# Editing a minibinder against ZapE

The starting design is a 70-residue minibinder that lays one strand alongside a strand of its target, the cell division protein ZapE from Thiotrichales. All structures and outcomes here are computed, and none has been measured in the lab.

Target sequence: MKEGNVMPLLKHYHDAIKEGAIQHDPAQLEGIKVLQDVWNGLLKPRETARVARSRGLLAVFSKRHNAVIEPVRGAYLWGGVGRGKTWLMDMFYSRLPLTEKRRMHYHHFMFFIHEELKRLAHHRSPLEALAAQLAQEVRLLCIDEFHVMDIVDAMLLHGLLDAMCKHGITLVTTSNRPPDNLYLNGLQRERFLPAIALLKKHTHVVELDNQIDYRMLKHVSQDSFLEDDDAVLVEHELEKCFAELATGAIEVGQDIDVQGRCLPTHRLSENIVWFDFKTLCETARSTRDYIELAERFDYIVLSGLHVLTEEHESAARRFLNLIDELYDRQVQFIFSTTIALDNLYQGEKLRFEFQRALSRLNEMQGDDYQSVRFA

Starting design: MSPEDRFIYVGLPLKVRDQKDGKWKDALVTRIIRRISPEDGKQSLYPLFFVVVFADGDRQLHPSPRRRKL

Modelled complex:
């Protein structure tokens, strides 16, 4: 049947299952079907119809203006953490035979937008100008982890989405939240509602409701108490990493003097030190403490890093100061998280600072093995 | 599929080769050990290891295929 020959995403999905790289997942399949519709829409010719119409007698007669471009409706794939959103995006983006495509994380995209708006400040309609320029090279924009936290971004998004859609840019995005929960509890949120309406209008909203019951995985692990079991495995592996990196004798539980004050360590050697987050960032420490540590050690290991809420603003600022000093002095930093880095800070006062700090890191993921297989 | 476009993250559902029996099984990433290192002329952030949990509650630590430099 001809429809089978025009559904390459479905073919790639089934081939991956056949080769054992992934397992069948009905919720992912629903997302793939939506992405296949976007794929098919994007590969349909559209430019030649406009040009052809303007050349003939019918073009003069018809007045069916080719200046209006109707974008292909995109996709908004949402679900809780661990619902396979990134895998779906990876497969869609990488295999789509379209050169006019671009992909980035939400915070990088908004940073790009803010920088371009500065360059376009002299234009009467900077967002329109930006969208027009982007549309010259891009028909498909893929944004990972759509996540609105900043009032400035929230107030821009309606105009930005509107301008991009008017210039024929298709949006495909992933998010941890349905559109109606974006910027929930945000300052002046009622002014963001038109952007939500545009998202719903220009995307197929798909909830990734997996038949693999990941709550069953969590339910079964209740017998083991998750944190204790993970902590033992992580501590053991960190001990191995520490021993491999250490150049001198390893001291366990040895305090060190930093800026004239005692600082407890979990493990210490000539070139490497291991701290708990509470000790390093949840006590009274200054930037000078972190400078001294960064000058004394080549490696810092940090355990106990947790979600940083409004109750942790001082610790969050200390953590940012620590990261800055380690970055400036090229100290290697080893740490564990139970949450995505983009979600590590959940307060308000340091949102911009955290976004900036994370954007400076060259995040490296995936490799030659196609992580799906080992995964 | 481009490797730089993929991320390992906490909560990722994936199929992992169980170290005890060699079979591919459904698992969930619960924790990632990460490293920030001065590689390739920049400070690079990459996973070293990740912890997965299987349906039966068993947990395993798996090395990331990302190369580690000391």
């Amino acid at each position: 049947m001809k429809e089978g020959n025009v559904m390459p995403l479905l073919k790639h999905y089934h081939d991956a299952i056949k080769e054992g790289a992934i397992q069948h997942d009905p919720a992912q399949l629903e997302g793939i079907k939506v992405l296949q519709d976007v794929w098919n829409g994007l590969l349909k010719p559209r430019e030649t119809a406009r040009v052809a119409r303007s050349r003939g007698l019918l073009a003069v007669f018809s007045k069916r203006h080719n200046a209006v471009i109707e974008p292909v409706r995109g996709a908004y794939l949402w679900g809780g953490v661990g619902r396979g959103k990134t895998w779906l995006m990876d497969m869609f983006y990488s295999r789509l035979p379209l050169t006019e495509k671009r992909r980035m994380h939400y915070h990088h995209f908004m940073f790009f937008i803010h920088e371009e708006l500065k360059r376009l400040a002299h234009h009467r309609s900077p967002l329109e100008a930006l969208a027009a320029q982007l549309a010259q090279e891009v028909r498909l924009l893929c944004i990972d982890e759509f996540h609105v936290m900043d009032i400035v971004d929230a107030m821009l998004l309606h105009g930005l989405l509107d301008a991009m859609c008017k210039h024929g840019i298709t949006l495909v995005t992933t998010s941890n939240r349905p559109p109606d929960n974006l910027y929930l509890n945000g300052l002046q949120r009622e002014r963001f509602l038109p952007a939500i309406a545009l998202l719903k209008k220009h995307t197929h909203v798909v909830e990734l409701d997996n038949q693999i019951d990941y709550r069953m995985l969590k339910h079964v692990s209740q017998d083991s108490f998750l944190e204790d079991d993970d902590a033992v495995l992580v501590e053991h592996e960190l001990e191995k990493c520490f021993a491999e990196l250490a150049t001198g004798a390893i001291e366990v539980g040895q305090d060190i003097d930093v800026q004239g004050r005692c600082l407890p360590t979990h493990r210490l050697s000539e070139n490497i030190v291991w701290f708990d987050f509470k000790t390093l960032c949840e006590t009274a420490r200054s930037t000078r403490d972190y400078i001294e540590l960064a000058e004394r050690f080549d490696y810092i290991v940090l355990s106990g890093l947790h979600v940083l809420t409004e109750e942790h603003e001082s610790a969050a600022r200390r953590f940012l100061n620590l990261i800055d000093e380690l970055y400036d002095r090229q100290v290697q930093f080893i740490f564990s998280t139970t949450i995505a880095l983009d979600n590590l800070y959940q307060g308000e006062k340091l949102r911009f600072e955290f976004q900036r700090a994370l954007s400076r890191l060259n995040e490296m993921q995936g490799d030659d093995y196609q992580s799906v297989r080992f995964a | 599929m481009s490797p730089e476009d993929r991320f390992i993250y906490v909560g990722l559902p994936l199929k992992v080769r169980d170290q005890k029996d060699g079979k591919w099984k459904d698992a969930l990433v619960t924790r990632i050990i990460r490293r920030i290192s001065p590689e390739d002329g920049k400070q690079s952030l990459y996973p070293l290891f990740f912890v997965v949990v299987f349906a039966d509650g068993d947990r395993q630590l798996h090395p990331s295929p990302r190369r580690r430099k000391l």

In the binder's second strand, I32, R34 and I36 form backbone hydrogen bonds with target T337, F335 and F333. Its third strand pairs with the target loop at N362 and M364, while nearby side chains rest against the target helix spanning D229 to C241.

## R34→I/I36→V

Q: What do smaller, branched side chains do in the second strand?

A: Predicted binding is about unchanged, and the starting design stays. Both positions keep their backbone pairing, which may explain the tolerance, although I34 loses target L341 and V36 stops packing against target F333 and F335.

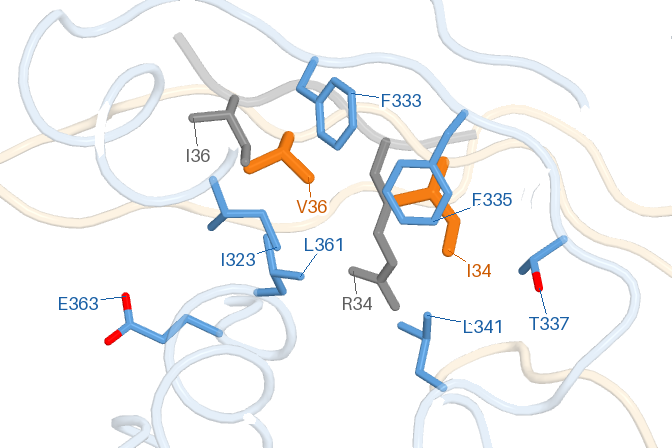
R34→I/I36→V near target F333, F335 and L361, with old side chains gray, new ones orange and target residues blue. Dashes in these pictures mark polar contacts in a single prediction; the text goes by what most predictions agree on, which may be fewer bonds.

## F7→I/V10→E

Q: How does the binder's first loop respond to isoleucine and glutamate?

A: The variant is predicted to bind more weakly and is dropped. Previously F7 lay against target E363 and Q365, and V10 against target T338 and I339. Losing nonpolar surface may matter, but the variant cannot be placed reliably.

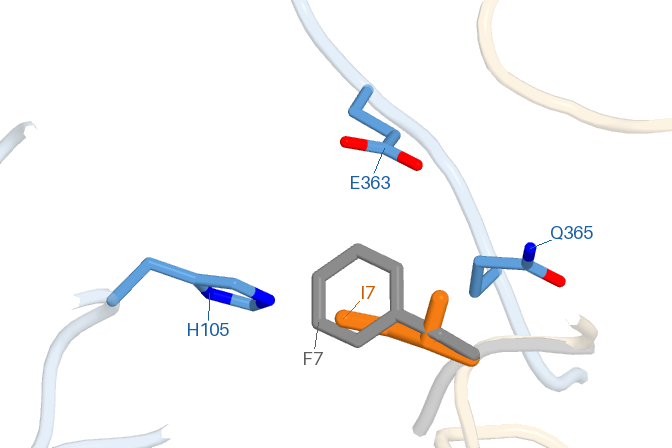
F7→I overlaid on the earlier pose, near target E363 and Q365.

## P3→E/P65→F

Q: What happens when two loop prolines are replaced?

A: A predicted loss follows, so both prolines stay. P3 only grazes target Q365, while P65 rests on target Y369. The replacements may loosen the loops, though their positions are uncertain.

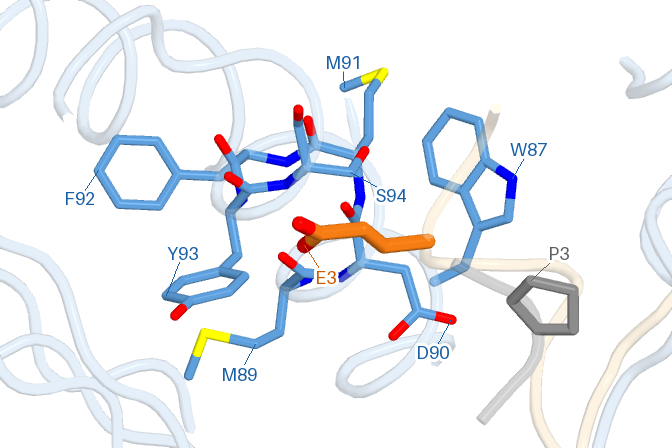
P3→E overlaid on the earlier pose, with target W87, D90 and Y93.

## R6→V/Y9→D/R59→K

Q: How do two first-loop edits combine with a fourth-strand lysine?

A: This variant is predicted to bind more tightly and becomes the best design so far. Where Y9 had no steady partner, D9 touches target A340 and hydrogen-bonds to the backbone of target L341, a role that suits a short carboxylate. K59 preserves the salt bridge to target D230, and position 6 remains peripheral. D9 is a plausible contributor, but no edit is isolated.

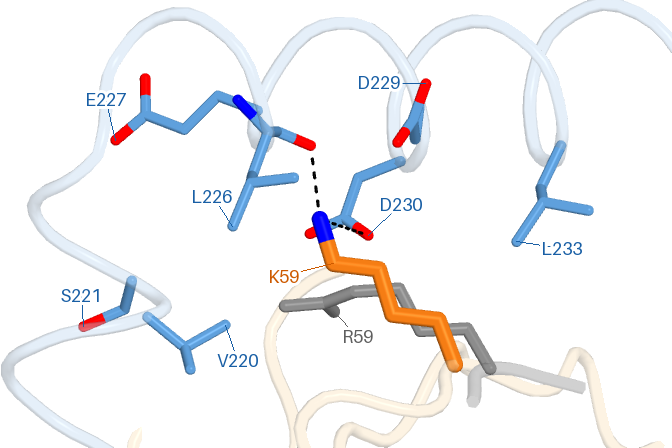
R59→K beside target D229 and D230.

## D5→E/F49→L/L70→F

Q: What comes of a longer acid and a phenylalanine–leucine exchange?

A: The predicted loss is large, and the edits are discarded. Beforehand, third-strand F49 covers target E237 and C241, terminal L70 meets target C241, E244 and L245, and D5 makes only glancing contact. Disturbed packing along the target helix could be responsible, but there is no dependable pose to inspect.

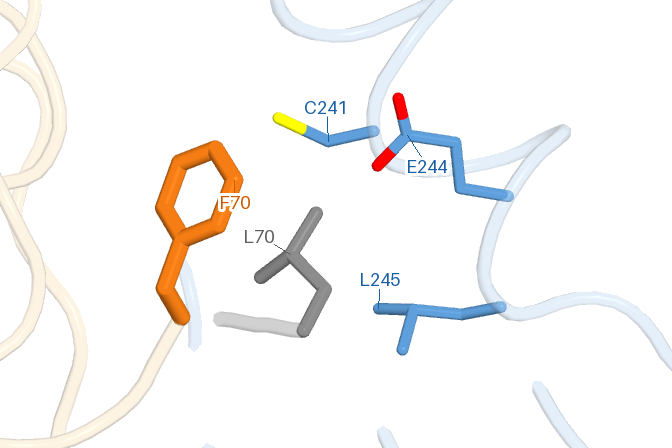
L70→F overlaid on the earlier pose, near target C241, E244 and L245.

## K42→W/R66→N

Q: What if two positive side chains become neutral?

A: The variant is inferior by the score and is set aside. Third-strand K42 rested on target N362, whereas W42 merely brushes target E363, so its bulk seems to add little. Binder loop position 66 moves from target D368 to F374, and binder Q43 leaves target Y327.

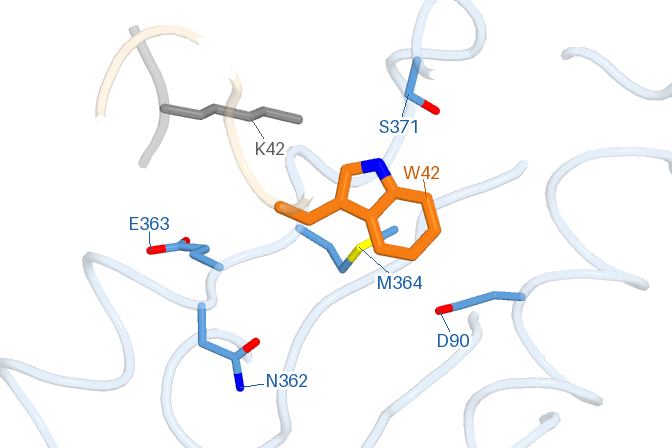
K42→W near target N362 and E363, with the old binder overlaid on the new pose.

## L14→I/Q43→A

Q: How do a leucine isomer and a trimmed glutamine fare?

A: Weaker binding is predicted, and neither edit is kept. First-strand L14 hardly reaches the target, but third-strand Q43 lies against target Y327 and L361. Alanine may be too short to do the same, although the new arrangement is unresolved.

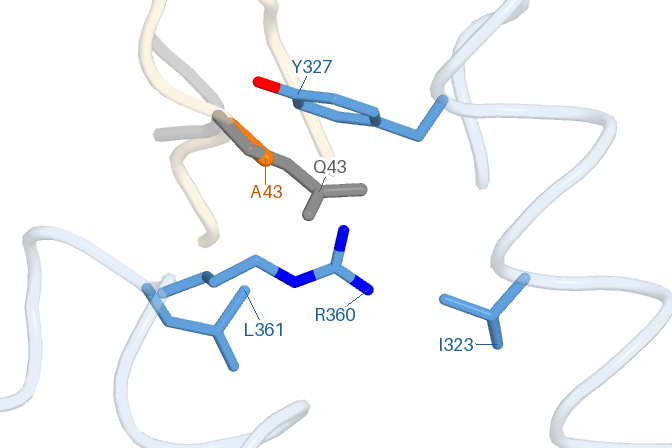
Q43→A overlaid on the earlier pose, near target Y327 and L361.

## R31→G/R34→F

Q: What happens when two second-strand arginines become glycine and phenylalanine?

A: The pair brings a predicted gain and is carried forward. F34 keeps the backbone pairing and packs against target F335, T337 and L341, a largely nonpolar patch that plausibly prefers a ring to a charge. G31 gives up arginine's packing and its salt bridge to target D230. The separate effects of the edits are unknown.

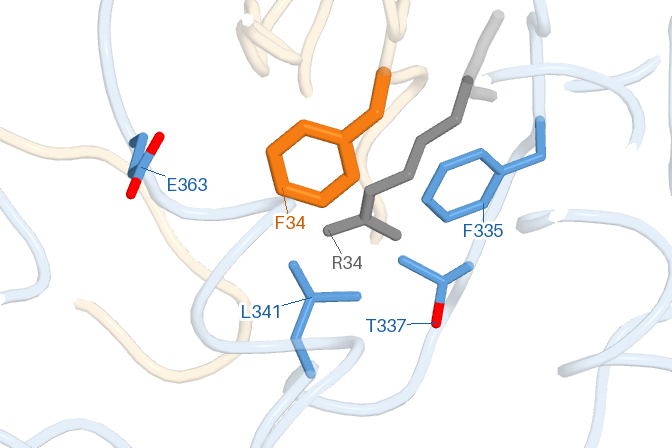
R34→F among target F335, T337 and L341.

## G31→A/K59→R

Q: What do an added methyl group and a restored arginine change?

A: Superior by the score, this becomes the best design so far. A31 reaches target D230, and alanine may also steady the strand better than glycine. R59 keeps the salt bridge to target D230, leaves target D229 and hydrogen-bonds to the backbone of target S221. Either edit could contribute.

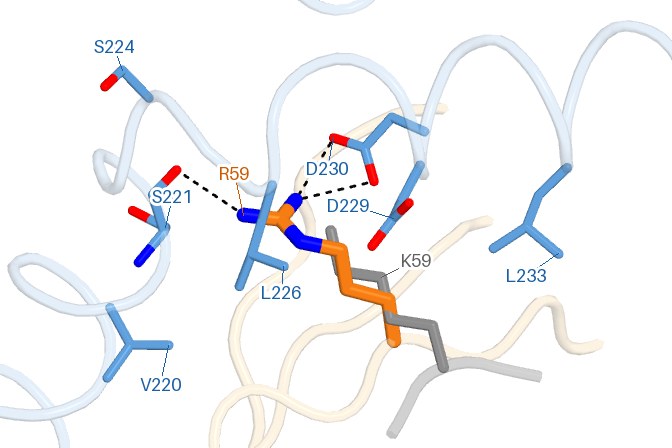
K59→R near target S221, D229 and D230.

## V6→R/I32→V

Q: What follows from restoring a first-loop arginine and shortening a second-strand residue?

A: The variant is predicted to bind more tightly, so both edits stay. V6 had no lasting contact, whereas R6 hydrogen-bonds to target Y369 and lies against target F374. V32 preserves the backbone pairing with target T337. Arginine's reach is a possible explanation, but V32 may matter too.

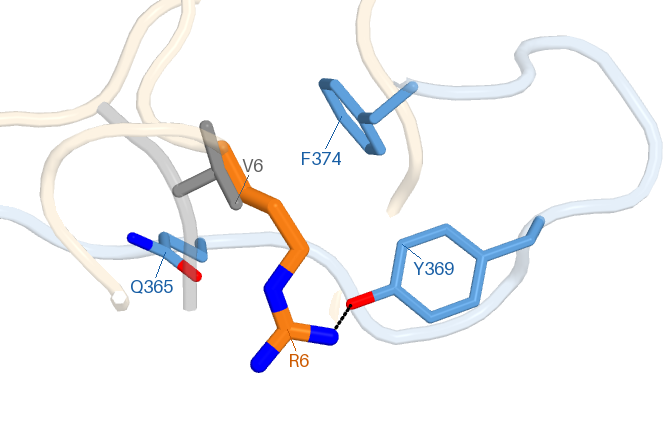
V6→R near target Y369 and F374, with the old binder overlaid on the new pose.

## D9→I/K15→V

Q: What if two charged residues turn hydrophobic?

A: A large predicted loss results, and the edits are dropped. D9 had hydrogen-bonded to the backbone of target L341, and first-strand K15 had paired backbones with target R373. Neither replacement holds a steady contact, suggesting that one or both anchors matter.

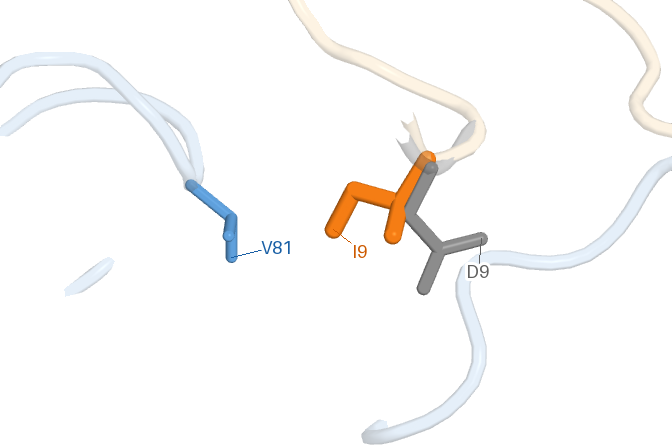
D9→I with target V81, the old binder overlaid on the new pose.

## L28→H/F34→L/V53→A

Q: How do the second and third strands take a histidine and two smaller side chains?

A: This combination is predicted to bind more weakly and is not kept. Positions 28 and 53 had no steady partners; now H28 meets target H107 and H108, and A53 skims the latter. L34 keeps its backbone pairing but loses target T337, while binder L45 leaves target F335. Thinner central packing may outweigh the additions.

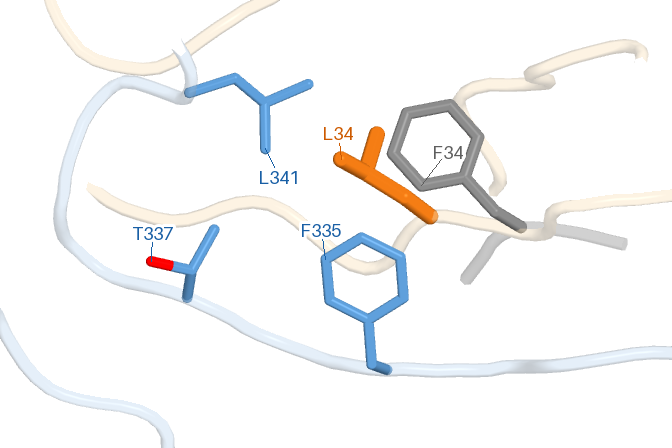
F34→L beside target F335, T337 and L341.

## A27→L/G41→V

Q: What does extra bulk do at two small residues?

A: The variant is far inferior by the score and is discarded. Second-strand position 27 has no steady target contact either way. In the turn, G41's backbone hydrogen bond to target Y327 gives way to a faint touch from V41. The turn may need a backbone shape that glycine adopts more easily.

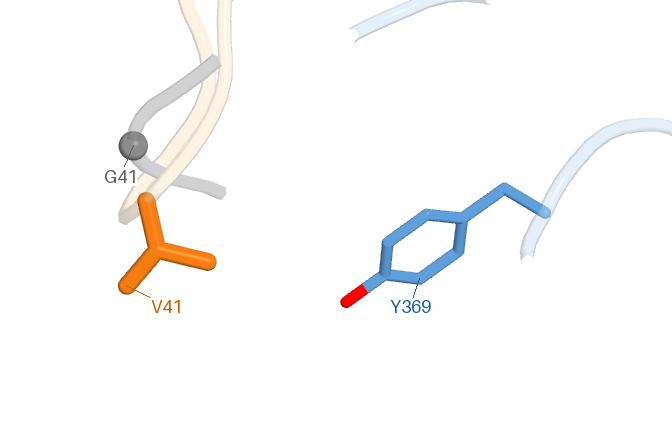
G41→V with target Y369, the old binder overlaid on the new pose.

## F7→V/Q43→S

Q: What happens when two interface side chains shrink?

A: The outcome is a predicted loss, leaving the best design so far unchanged. F7 lay against target E363 and M364, but V7 scarcely reaches that loop. S43 retains target Y327, trades target L361 for R360 and loses the backbone pairing with target N362. Either shortening could loosen the fit.

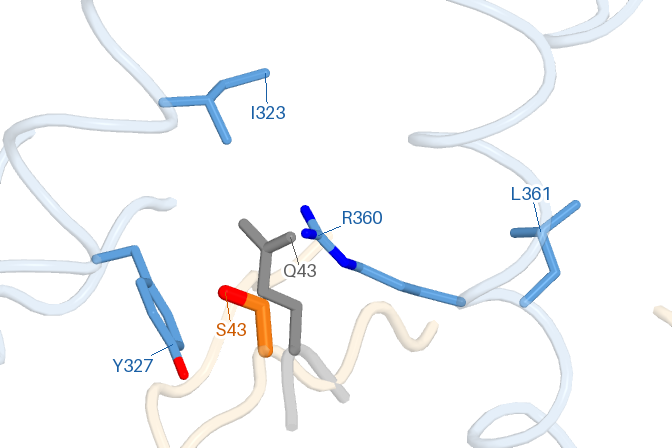
Q43→S near target Y327, R360 and L361.

## The final design: Y9→D/R31→A/I32→V/R34→F

The overall best is the variant produced by V6→R/I32→V. It has a confidently modelled interface and is predicted to bind far more tightly than the start.

Final sequence: MSPEDRFIDVGLPLKVRDQKDGKWKDALVTAVIFRISPEDGKQSLYPLFFVVVFADGDRQLHPSPRRRKL

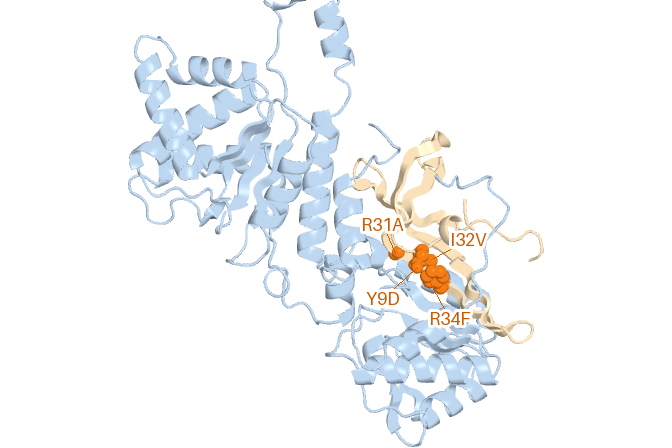
The final complex, with the target pale blue, the binder pale orange and side chains that differ from the start as orange spheres.

## What ZapE wants from a binder

The predictions favor backbone pairing from binder positions 32, 34 and 36 to target T337, F335 and F333, with an aromatic ring at 34. Along the target helix, they favor designs with a small residue at binder position 31, phenylalanine at 49 and a positive charge at 59 facing target D230.

Around the target's loops, the preferred binder offers a long hydrogen-bond donor at 6, nonpolar side chains at 7 and 10, aspartate at 9 and glutamine at 43, with backbone pairing from its K15 and L45.

Because every variant combines edits, these preferences are inferences. The predictions argue against combinations that make binder positions 9 and 15 hydrophobic, crowd the binder's G41 turn, replace its P3 and P65, or shrink its F7, F34, Q43 or F49.